Antibody substitutions at the surface of a phage tail assembly chaperone

The surface that the antibody covers on this target, a phage tail assembly chaperone from Pseudoxanthomonas, consists of helices, a short connecting loop and the C-terminal tail. It mixes aliphatic side chains with acidic and basic ones, and the loop and tail offer backbone groups for hydrogen bonding.

Target sequence: MRISDLHPGDRFKADVTIPLIGASPTTRTLTFRYRDKPALKLFVEKMEQLDDLQMVQEVVLGWDLEDEFTPENIRTFLDHVPEAALCILRTYMRESGLKVPANI

Starting antibody Fv: VH: EVQLVESGGGLVKPGGSLKLSCAASGFTISSRSMSWVRQSPEKRLEWVAEVHRGWAARYYPDTLTGRFTISRDNAKNTLYLEMTSLRSEDTAMYYCASREGQLEYWGQGTLVTVSA VL: DIVMTQSPSSLAVSVGEKVTMSCRSSQSVLYILLERDYLAWFQQKPGQSPKMLIYWASNRHSGVPDRFTGSGSGTDFTLTISSVQAEDLAVYYCKQSYDEPTFGGGTKLEIK

Backbone model:
């Protein structure tokens, strides 16, 4: 077993449970960008300057929705599912092995 | 320069409701995390609610979840705190605060008094 | 919840004296990834709202005079005023934001 076998390469998949207005939560499978520890530190430092769309573009590479993964469709998704950005960010940090700070 | 002006405080009976407002100027309210902090008559400070910058996420202490709702109106550049089922222990000065990174700015406060 | 304990609860000093006050957290507030303590100090002058003095344990907020120095890490933190002035009459609070924000009980500084 090599060190390269101990991480997922350049991306990984994880499930995100997202609350919906007037319905049961939905679980979607997203493809996330893998970051090693130095890269995670840089991301967490710059994250405070990102809006929700920019954050999603930094950490998500794809989704299991029928809609094409594009900035326009991400904008539409985030506008209709207001809790989604935080759910995505918290999942990304947790799957990356990080404490999720209360004031992210 | 950041300015935050709270309003909507007053006297209310136990079990009542009140909605506080915080008018922001000098920045766009969606660009910063916004919070409410209260100070009891004994001068204890307690964080009450937060809404994340540019996102819809809202946070509350476990003990206050369900009674207090933070919200904002980006068009009016105004933060709100809706309080229901008020109790005497909710009597406090309520401050609005903005946070950009780690930098915080607080308003002047609005007094809420809950008594029979 | 992380409990913040401040001491002393009050003290009185003369103008020009050095003041040291303590803040202790019930668990570490050091975010190891960033190597930052999520600890802030606030000043509340009589009749005014609290104002931030220090963030990340030791960084002065804009406009805060050099006589205010924050130090410490992990669970033990200190605010030092190197030469107290009359306008420093206030209650000083520490606050952690490593988890759900919590405040210390305050240290009241009086001028003799």
């Amino acid at each position: 077993m090599r060190i390269s076998d101990l991480h997922p390469g350049d991306r990984f998949k994880a499930d995100v449970t997202i609350p919906l207005i007037g319905a049961s939560p939905t679980t979607r499978t997203l493809t996330f960008r893998y970051r090693d520890k130095p890269a995670l530190k840089l991301f967490v430092e710059k994250m405070e300057q990102l809006d929700d769309l920019q954050m999603v573009q930094e950490v998500v590479l794809g989704w299991d929705l029928e809609d094409e993964f594009t900035p326009e469709n991400i904008r539409t998704f985030l506008d209709h599912v207001p809790e989604a950005a935080l759910c995505i960010l918290r999942t990304y940090m947790r799957e990356s092995g990080l404490k999720v700070p209360a004031n992210i | 320069e950041v300015q935050l002006v709270e309003s909507g405080g007053g006297l209310v009976k136990p079990g009542g409701s009140l909605k506080l407002s915080c008018a922001a100027s000098g920045f766009t309210i969606s660009s910063r995390s916004m919070s409410w902090v209260r100070q009891s008559p004994e001068k204890r400070l307690e964080w009450v609610a937060e809404v994340h910058r540019g996102w819809a996420a809202r946070y509350y202490p476990d003990t206050l979840t369900g009674r207090f709702t933070i919200s904002r109106d980006n068009a009016k550049n105004t933060l709100y705190l809706e309080m229901t089922s008020l109790r005497s222990e909710d009597t406090a000065m309520y401050y609005c605060a903005s946070r950009e990174g780690q930098l915080e700015y607080w308003g002047q406060g609005t007094l809420v008094t809950v008594s029979a | 919840d992380i409990v913040m304990t401040q001491s002393p609860s009050s003290l009185a000093v003369s103008v020009g004296e050095k003041v040291t006050m303590s803040c202790r957290s019930s668990q570490s507030v050091l975010y190891i990834l960033l190597e930052r303590d999520y600890l802030a100090w606030f000043q509340q002058k009589p009749g005014q709202s609290p104002k931030m003095l220090i963030y990340w344990a030791s960084n002065r907020h804009s406009g805060v005079p050099d006589r205010f120095t924050g130090s410490g890490s992990g669970t033990d933190f200190t605010l030092t005023i190197s030469s107290v002035q009359a306008e420093d009459l206030a209650v000083y609070y520490c606050k952690q934001s490593y988890d759900e924000p919590t405040f210390g009980g305050g240290t009241k500084l009086e001028i003799k």

All structures and outcomes described here come from computational prediction, and none is measured. Antibody residues carry H: or L: for the heavy or light chain, target residues have no prefix, and numbering runs sequentially along each chain without following an antibody scheme. Each trial is compared with the template, the best design up to that point.

In the starting design, CDR-H2 lays H:W55 against D51, D52, M55, A85, L86 and L89. CDR-L1 covers the helix from K37 to E45, and both chains reach the tail between L98 and I104.

The first trial, L:L33I in CDR-L1, ranks better than the starting design. Leucine rests against K37, L40, K41, V44 and L98, and isoleucine retains K37, K41 and L98. Elsewhere, H:R99 leaves N103 for a salt bridge with E48, H:Y59 settles against N103 and I104, and L:Y31 loses P101. The benefit may come from this wider adjustment as much as from the local fit of a β-branched side chain. The variant becomes the template.

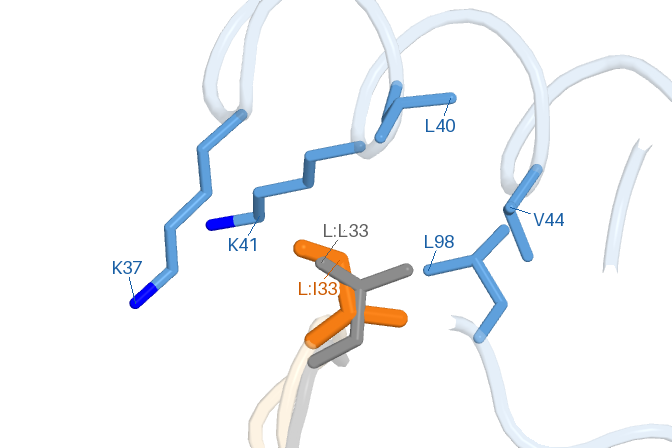
L:L33I beside K37, L40, K41, V44 and L98, with the old side chain in gray, the new one in orange and target residues in blue. Only one of the repeated predictions is pictured each time, with dashes for its possible hydrogen bonds; the discussion ignores those that don't recur across predictions.

Combining H:G54N in CDR-H2 with H:Q102Y in CDR-H3 gives a design that scores below the template. Where glycine only grazes D51 and D52, asparagine hydrogen bonds to the backbone of E48 and L50. Tyrosine, like the glutamine before it, hardly reaches E48. The salt bridge from H:R99 to E48 disappears, which may outweigh the new bonds, although the effects of the two substitutions cannot be separated.

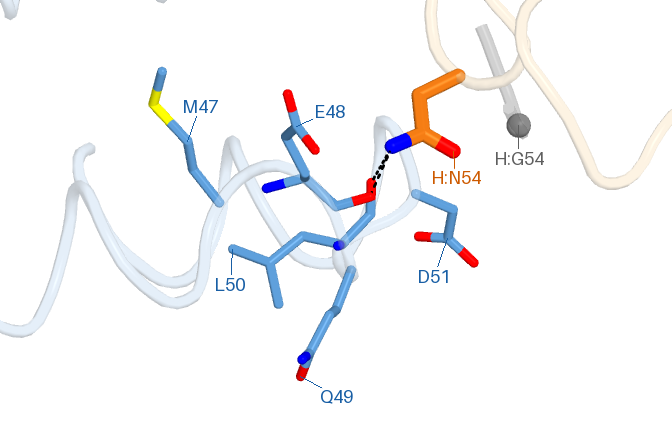
H:G54N with the target segment from M47 to D51.

With H:R53K in CDR-H2, the antibody is predicted to bind more tightly. Arginine in the template and lysine in the variant both lie against Q49, and both keep a positive charge near an acidic stretch of the target. The contacts do not explain the preference for lysine, which is carried forward alongside L:I33.

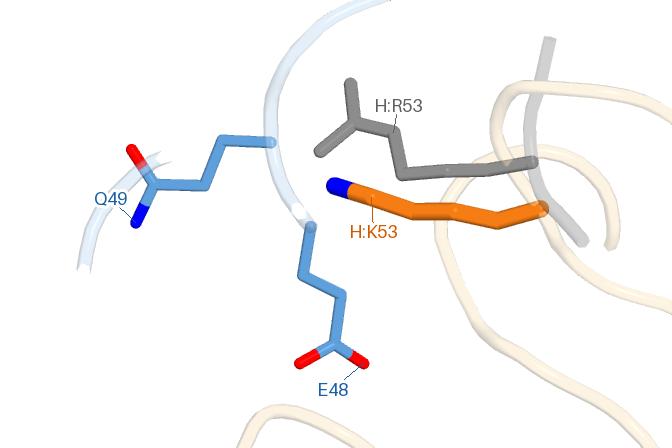
H:R53K next to E48 and Q49.

The CDR-L1 substitution L:Y31R is strongly disfavored by the calculation. Tyrosine lies along K99 and hydrogen bonds to its backbone, whereas the arginine variant cannot be placed reliably on the target. Removing an aromatic surface and bringing a positive charge up to a lysine is a plausible cause.

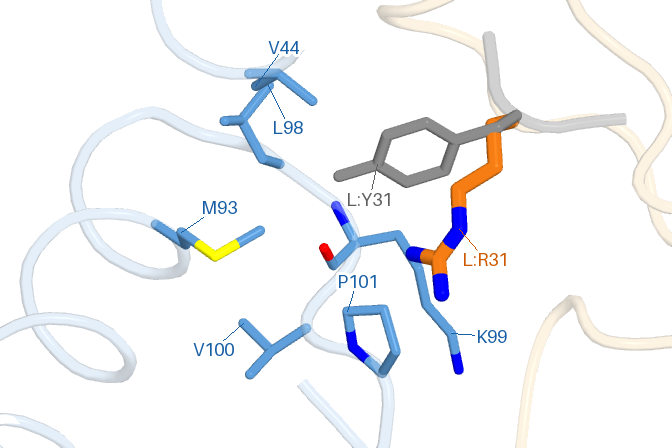
L:Y31R laid onto the earlier design's pose, near V44, M93 and L98 to P101.

H:W55L, in CDR-H2, ranks far worse than the template. Tryptophan spans D51, M55, A85, L86 and L89 and hydrogen bonds to the backbone of L50, but leucine here only brushes D52 and P82. At the tail, H:R99 gains a backbone bond to N103, while H:Y59 loses its packing against N103 and I104 and L:D99 its bond to A102. In this loop context, leucine apparently fails to reach the hydrophobic patch.

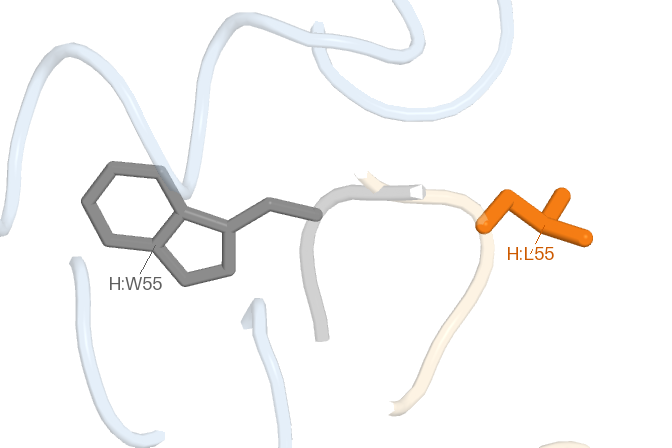
H:W55L, with the old binder laid onto the new pose and no target residue close enough to be drawn.

At the same position, H:W55A is predicted to be severely damaging. Alanine makes only a marginal contact with D52, and its methyl group is presumably too small to cover the surface that the indole occupies. Packing between H:Y59 and I104 is also lost, as is the salt bridge between L:D99 and K99.

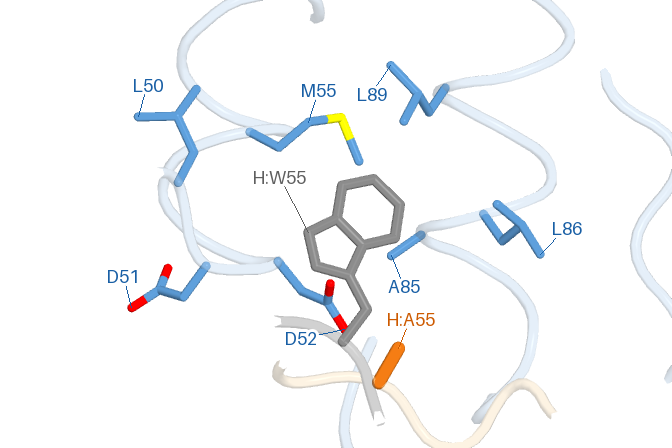
H:W55A among L50, D51, D52, M55, A85, L86 and L89.

The next trial, L:E100R in CDR-L3, scores far below the template. Neither side chain engages the target much: glutamate skims N103 and arginine skims A102. In the other chain, H:W55 loses its bond to L50. The local contacts explain little, though the charge reversal may disturb the electrostatics of a loop that faces K99.

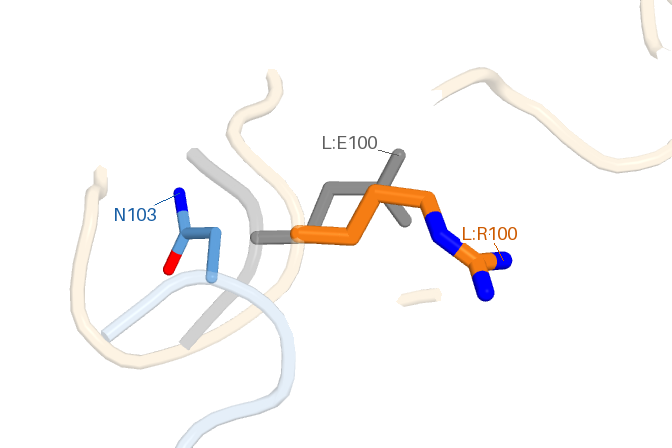
L:E100R near N103.

The variant carrying L:I33Y is predicted to bind much more weakly. In the current template, isoleucine fits among K37, L40, K41 and L98, where leucines and the aliphatic stems of lysines offer a nonpolar surface. The tyrosine variant yields no dependable binding geometry, so crowding by the larger ring is only an inference.

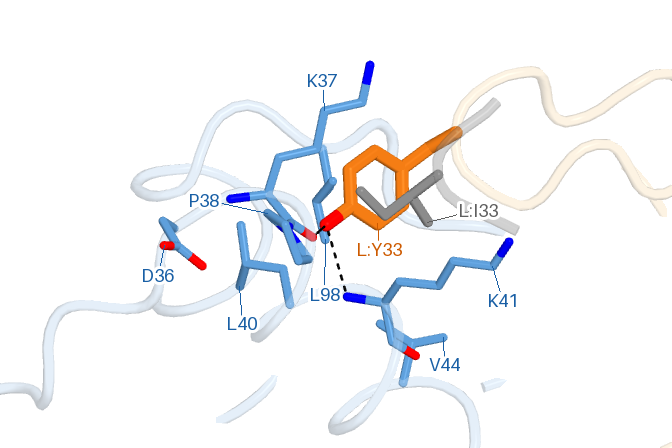
L:I33Y with nearby target residues, including K37, L40, K41, V44 and L98.

In CDR-L3, L:D99L ranks far worse. Aspartate holds the tail through a salt bridge with K99 and a hydrogen bond to the backbone of A102. A leucine side chain is of similar size but can form neither, which probably explains why the prediction finds no convincing complex.

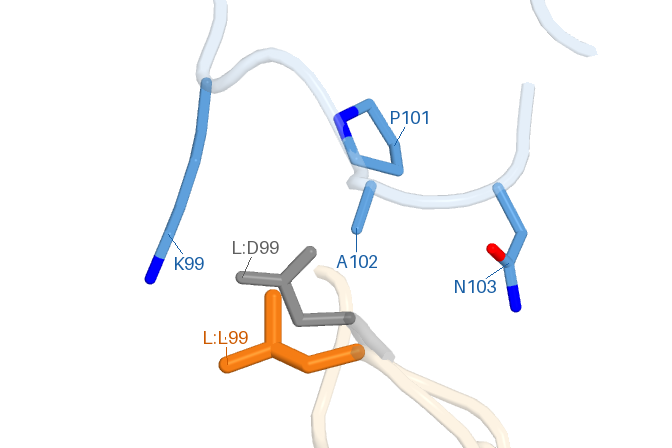
L:D99L alongside K99, P101, A102 and N103.

The calculation disfavors H:Y59N in CDR-H2. Tyrosine leans on N103 and I104 and hydrogen bonds to the backbone of I104, while asparagine has only a glancing contact with R90. The bond from L:D99 to A102 also goes. Although asparagine is polar, it seems too short to hold the end of the tail.

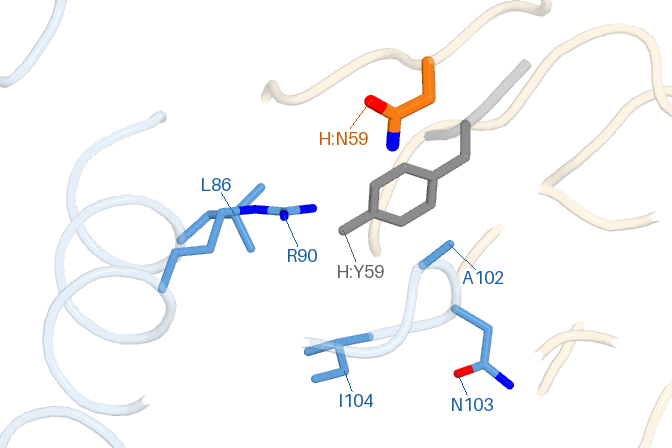
H:Y59N with L86, R90, A102, N103 and I104.

Back in CDR-L1, L:I33M scores far below the template. No trustworthy arrangement replaces the packing of isoleucine against K37, L40, K41 and L98. Methionine is hydrophobic but unbranched and flexible. Together with the leucine and tyrosine results, this suggests that the site selects for a compact, branched shape.

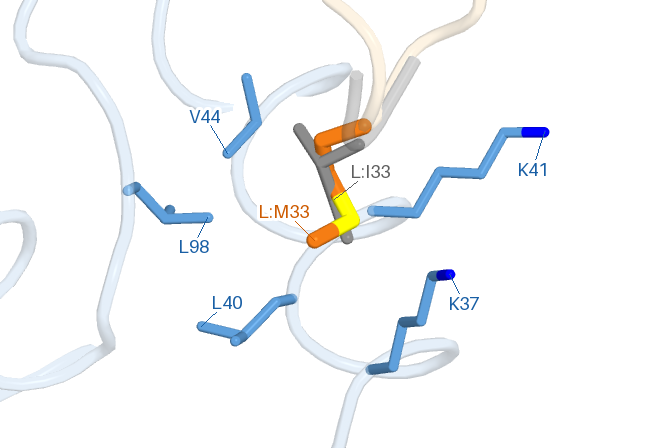
L:I33M amid K37, L40, K41, V44 and L98.

The substitution L:P101G is predicted to be highly damaging. Proline is only just in contact with N103, and glycine has no persistent contact. Losses appear across the interface, between H:W55 and L50, H:Y59 and I104, and L:I33 and L40. Proline restricts the backbone and glycine frees it, so the likely role of this position is to maintain the shape of CDR-L3.

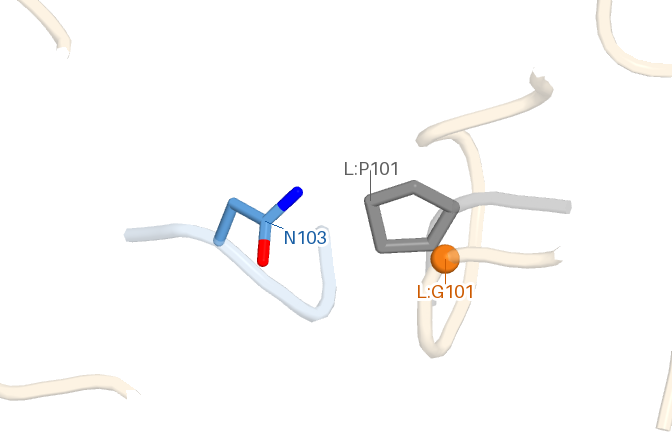
L:P101G beside N103.

With H:R99D in CDR-H3, the design is expected to bind much more weakly. Arginine forms a salt bridge with E48, whereas aspartate finds no lasting partner. The antibody shifts on the target, and H:Y59 no longer packs against I104. Turning an attraction to E48 into a repulsion would account for the outcome.

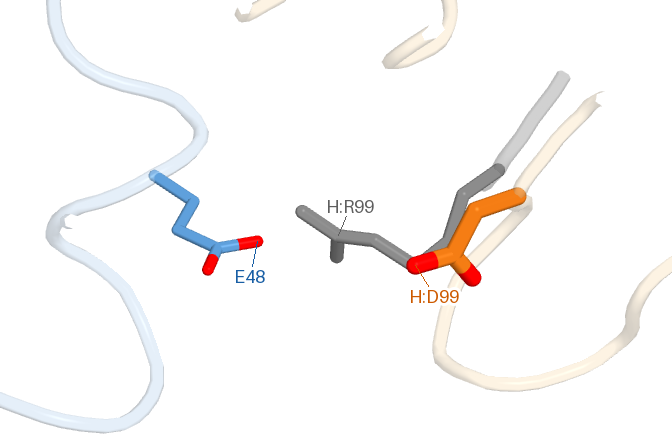
H:R99D and the target's E48.

In the same loop, H:G101H ranks far worse than the template. Glycine and histidine both sit at the fringe of E48, yet H:W55 loses its bond to L50 and H:Y59 its packing against N103 and I104. The loop may need the small size or backbone freedom of glycine for the antibody to seat well.

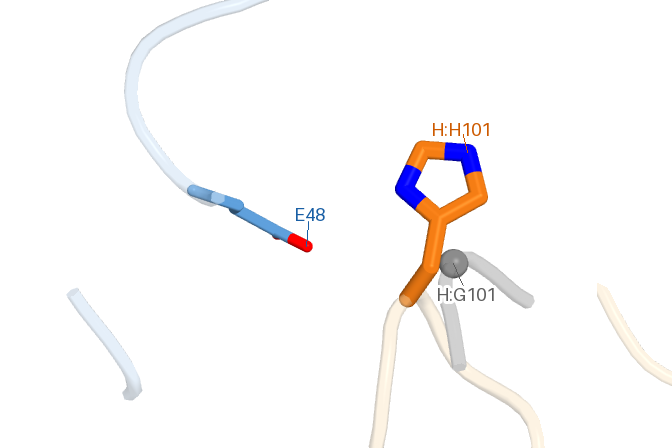
H:G101H in the vicinity of E48.

L:Y98F, which removes a hydroxyl group from CDR-L3, is heavily disfavored. Both rings rest on K99, so the direct contact offers no explanation. L:Y31 gains contact with P101, but the bonds from H:W55 to L50 and from L:D99 to A102 are lost, along with the packing of H:Y59 against I104. The hydroxyl may help to organize the binding loops.

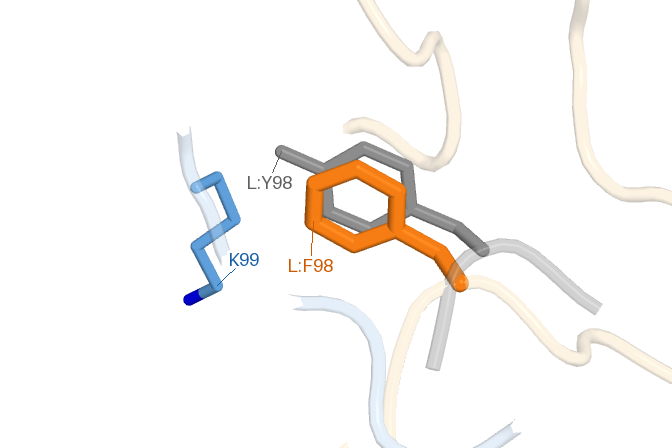
L:Y98F next to K99.

A trial pairing H:G54S with H:W55L scores above the template. Serine packs against D51, where glycine only skirts L50 to D52. Leucine gives up the tryptophan's bond to L50 and its reach to M55 and L89, but lies against D52, A85 and L86. H:A56 gains P82, and H:Y59 trades packing against I104 for A102. Since H:W55L alone ranks far worse on the same template, serine makes the difference for leucine, perhaps by reshaping the loop so that the shorter side chain meets the helix. Serine is untested with tryptophan, and both substitutions enter the template.

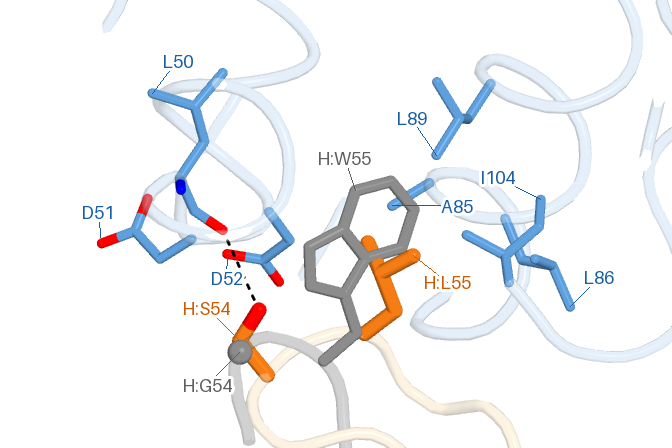
H:G54S and H:W55L with L50, D51, D52, A85, L86, L89 and I104.

Repeated on this template, L:Y31R is predicted to be very damaging. Tyrosine still packs along K99 and bonds to its backbone, and the arginine variant again has no reliable placement. The changes in CDR-H2 evidently do not relax the preference at this position.

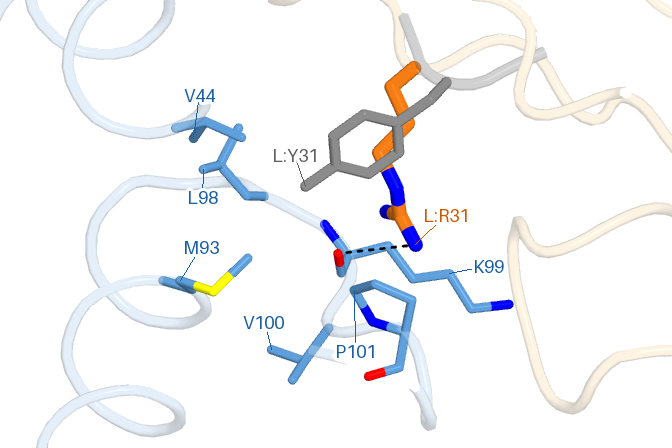
L:Y31R with V44, M93, L98, K99, V100 and P101.

The best design overall carries L:L33I, H:R53K, H:G54S and H:W55L. It ranks far better than the starting design, and its interface is predicted with moderate confidence.

Final sequence: VH: EVQLVESGGGLVKPGGSLKLSCAASGFTISSRSMSWVRQSPEKRLEWVAEVHKSLAARYYPDTLTGRFTISRDNAKNTLYLEMTSLRSEDTAMYYCASREGQLEYWGQGTLVTVSA VL: DIVMTQSPSSLAVSVGEKVTMSCRSSQSVLYIILERDYLAWFQQKPGQSPKMLIYWASNRHSGVPDRFTGSGSGTDFTLTISSVQAEDLAVYYCKQSYDEPTFGGGTKLEIK

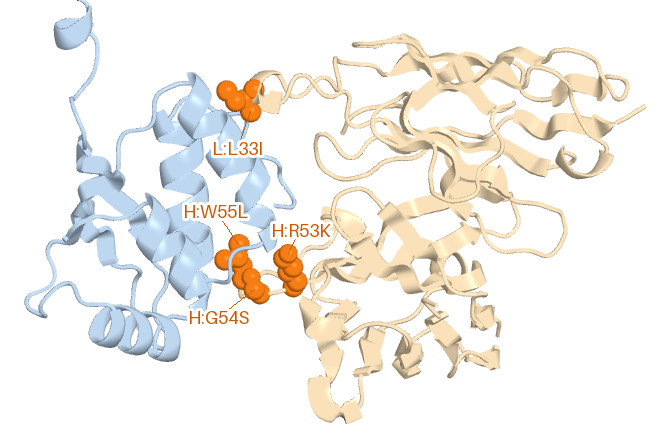
The whole final complex, with the target in pale blue, the antibody in pale orange and side chains that differ from the start as orange spheres.

The predictions favor a binder that holds the target's tail while covering the neighboring helices. At the tail, they prefer tyrosines at L:Y31 and L:Y98 against K99, a carboxylate at L:D99 for K99 and the A102 backbone, and the long aromatic side chain of H:Y59 along A102 to I104. H:W47 and H:E50 also meet N103, though neither is varied. On the helix bearing K37 to V44, the preference is for the compact, branched L:I33. Around E48, it is for positive charge, with H:R99 forming the salt bridge and H:K53 bonding to the backbone. The patch at A85 and L86 calls for a hydrophobic side chain that can reach it, either H:W55 following glycine or, better, H:L55 following H:S54.

The calculation disfavors arginine in place of L:Y31 or L:E100, an acid in place of H:R99, tyrosine or methionine in place of L:I33, and shrinking H:W55 on its own. It also favors keeping H:G101, L:P101 and the hydroxyl of L:Y98, which make little direct contact with the target but may support the loops that do.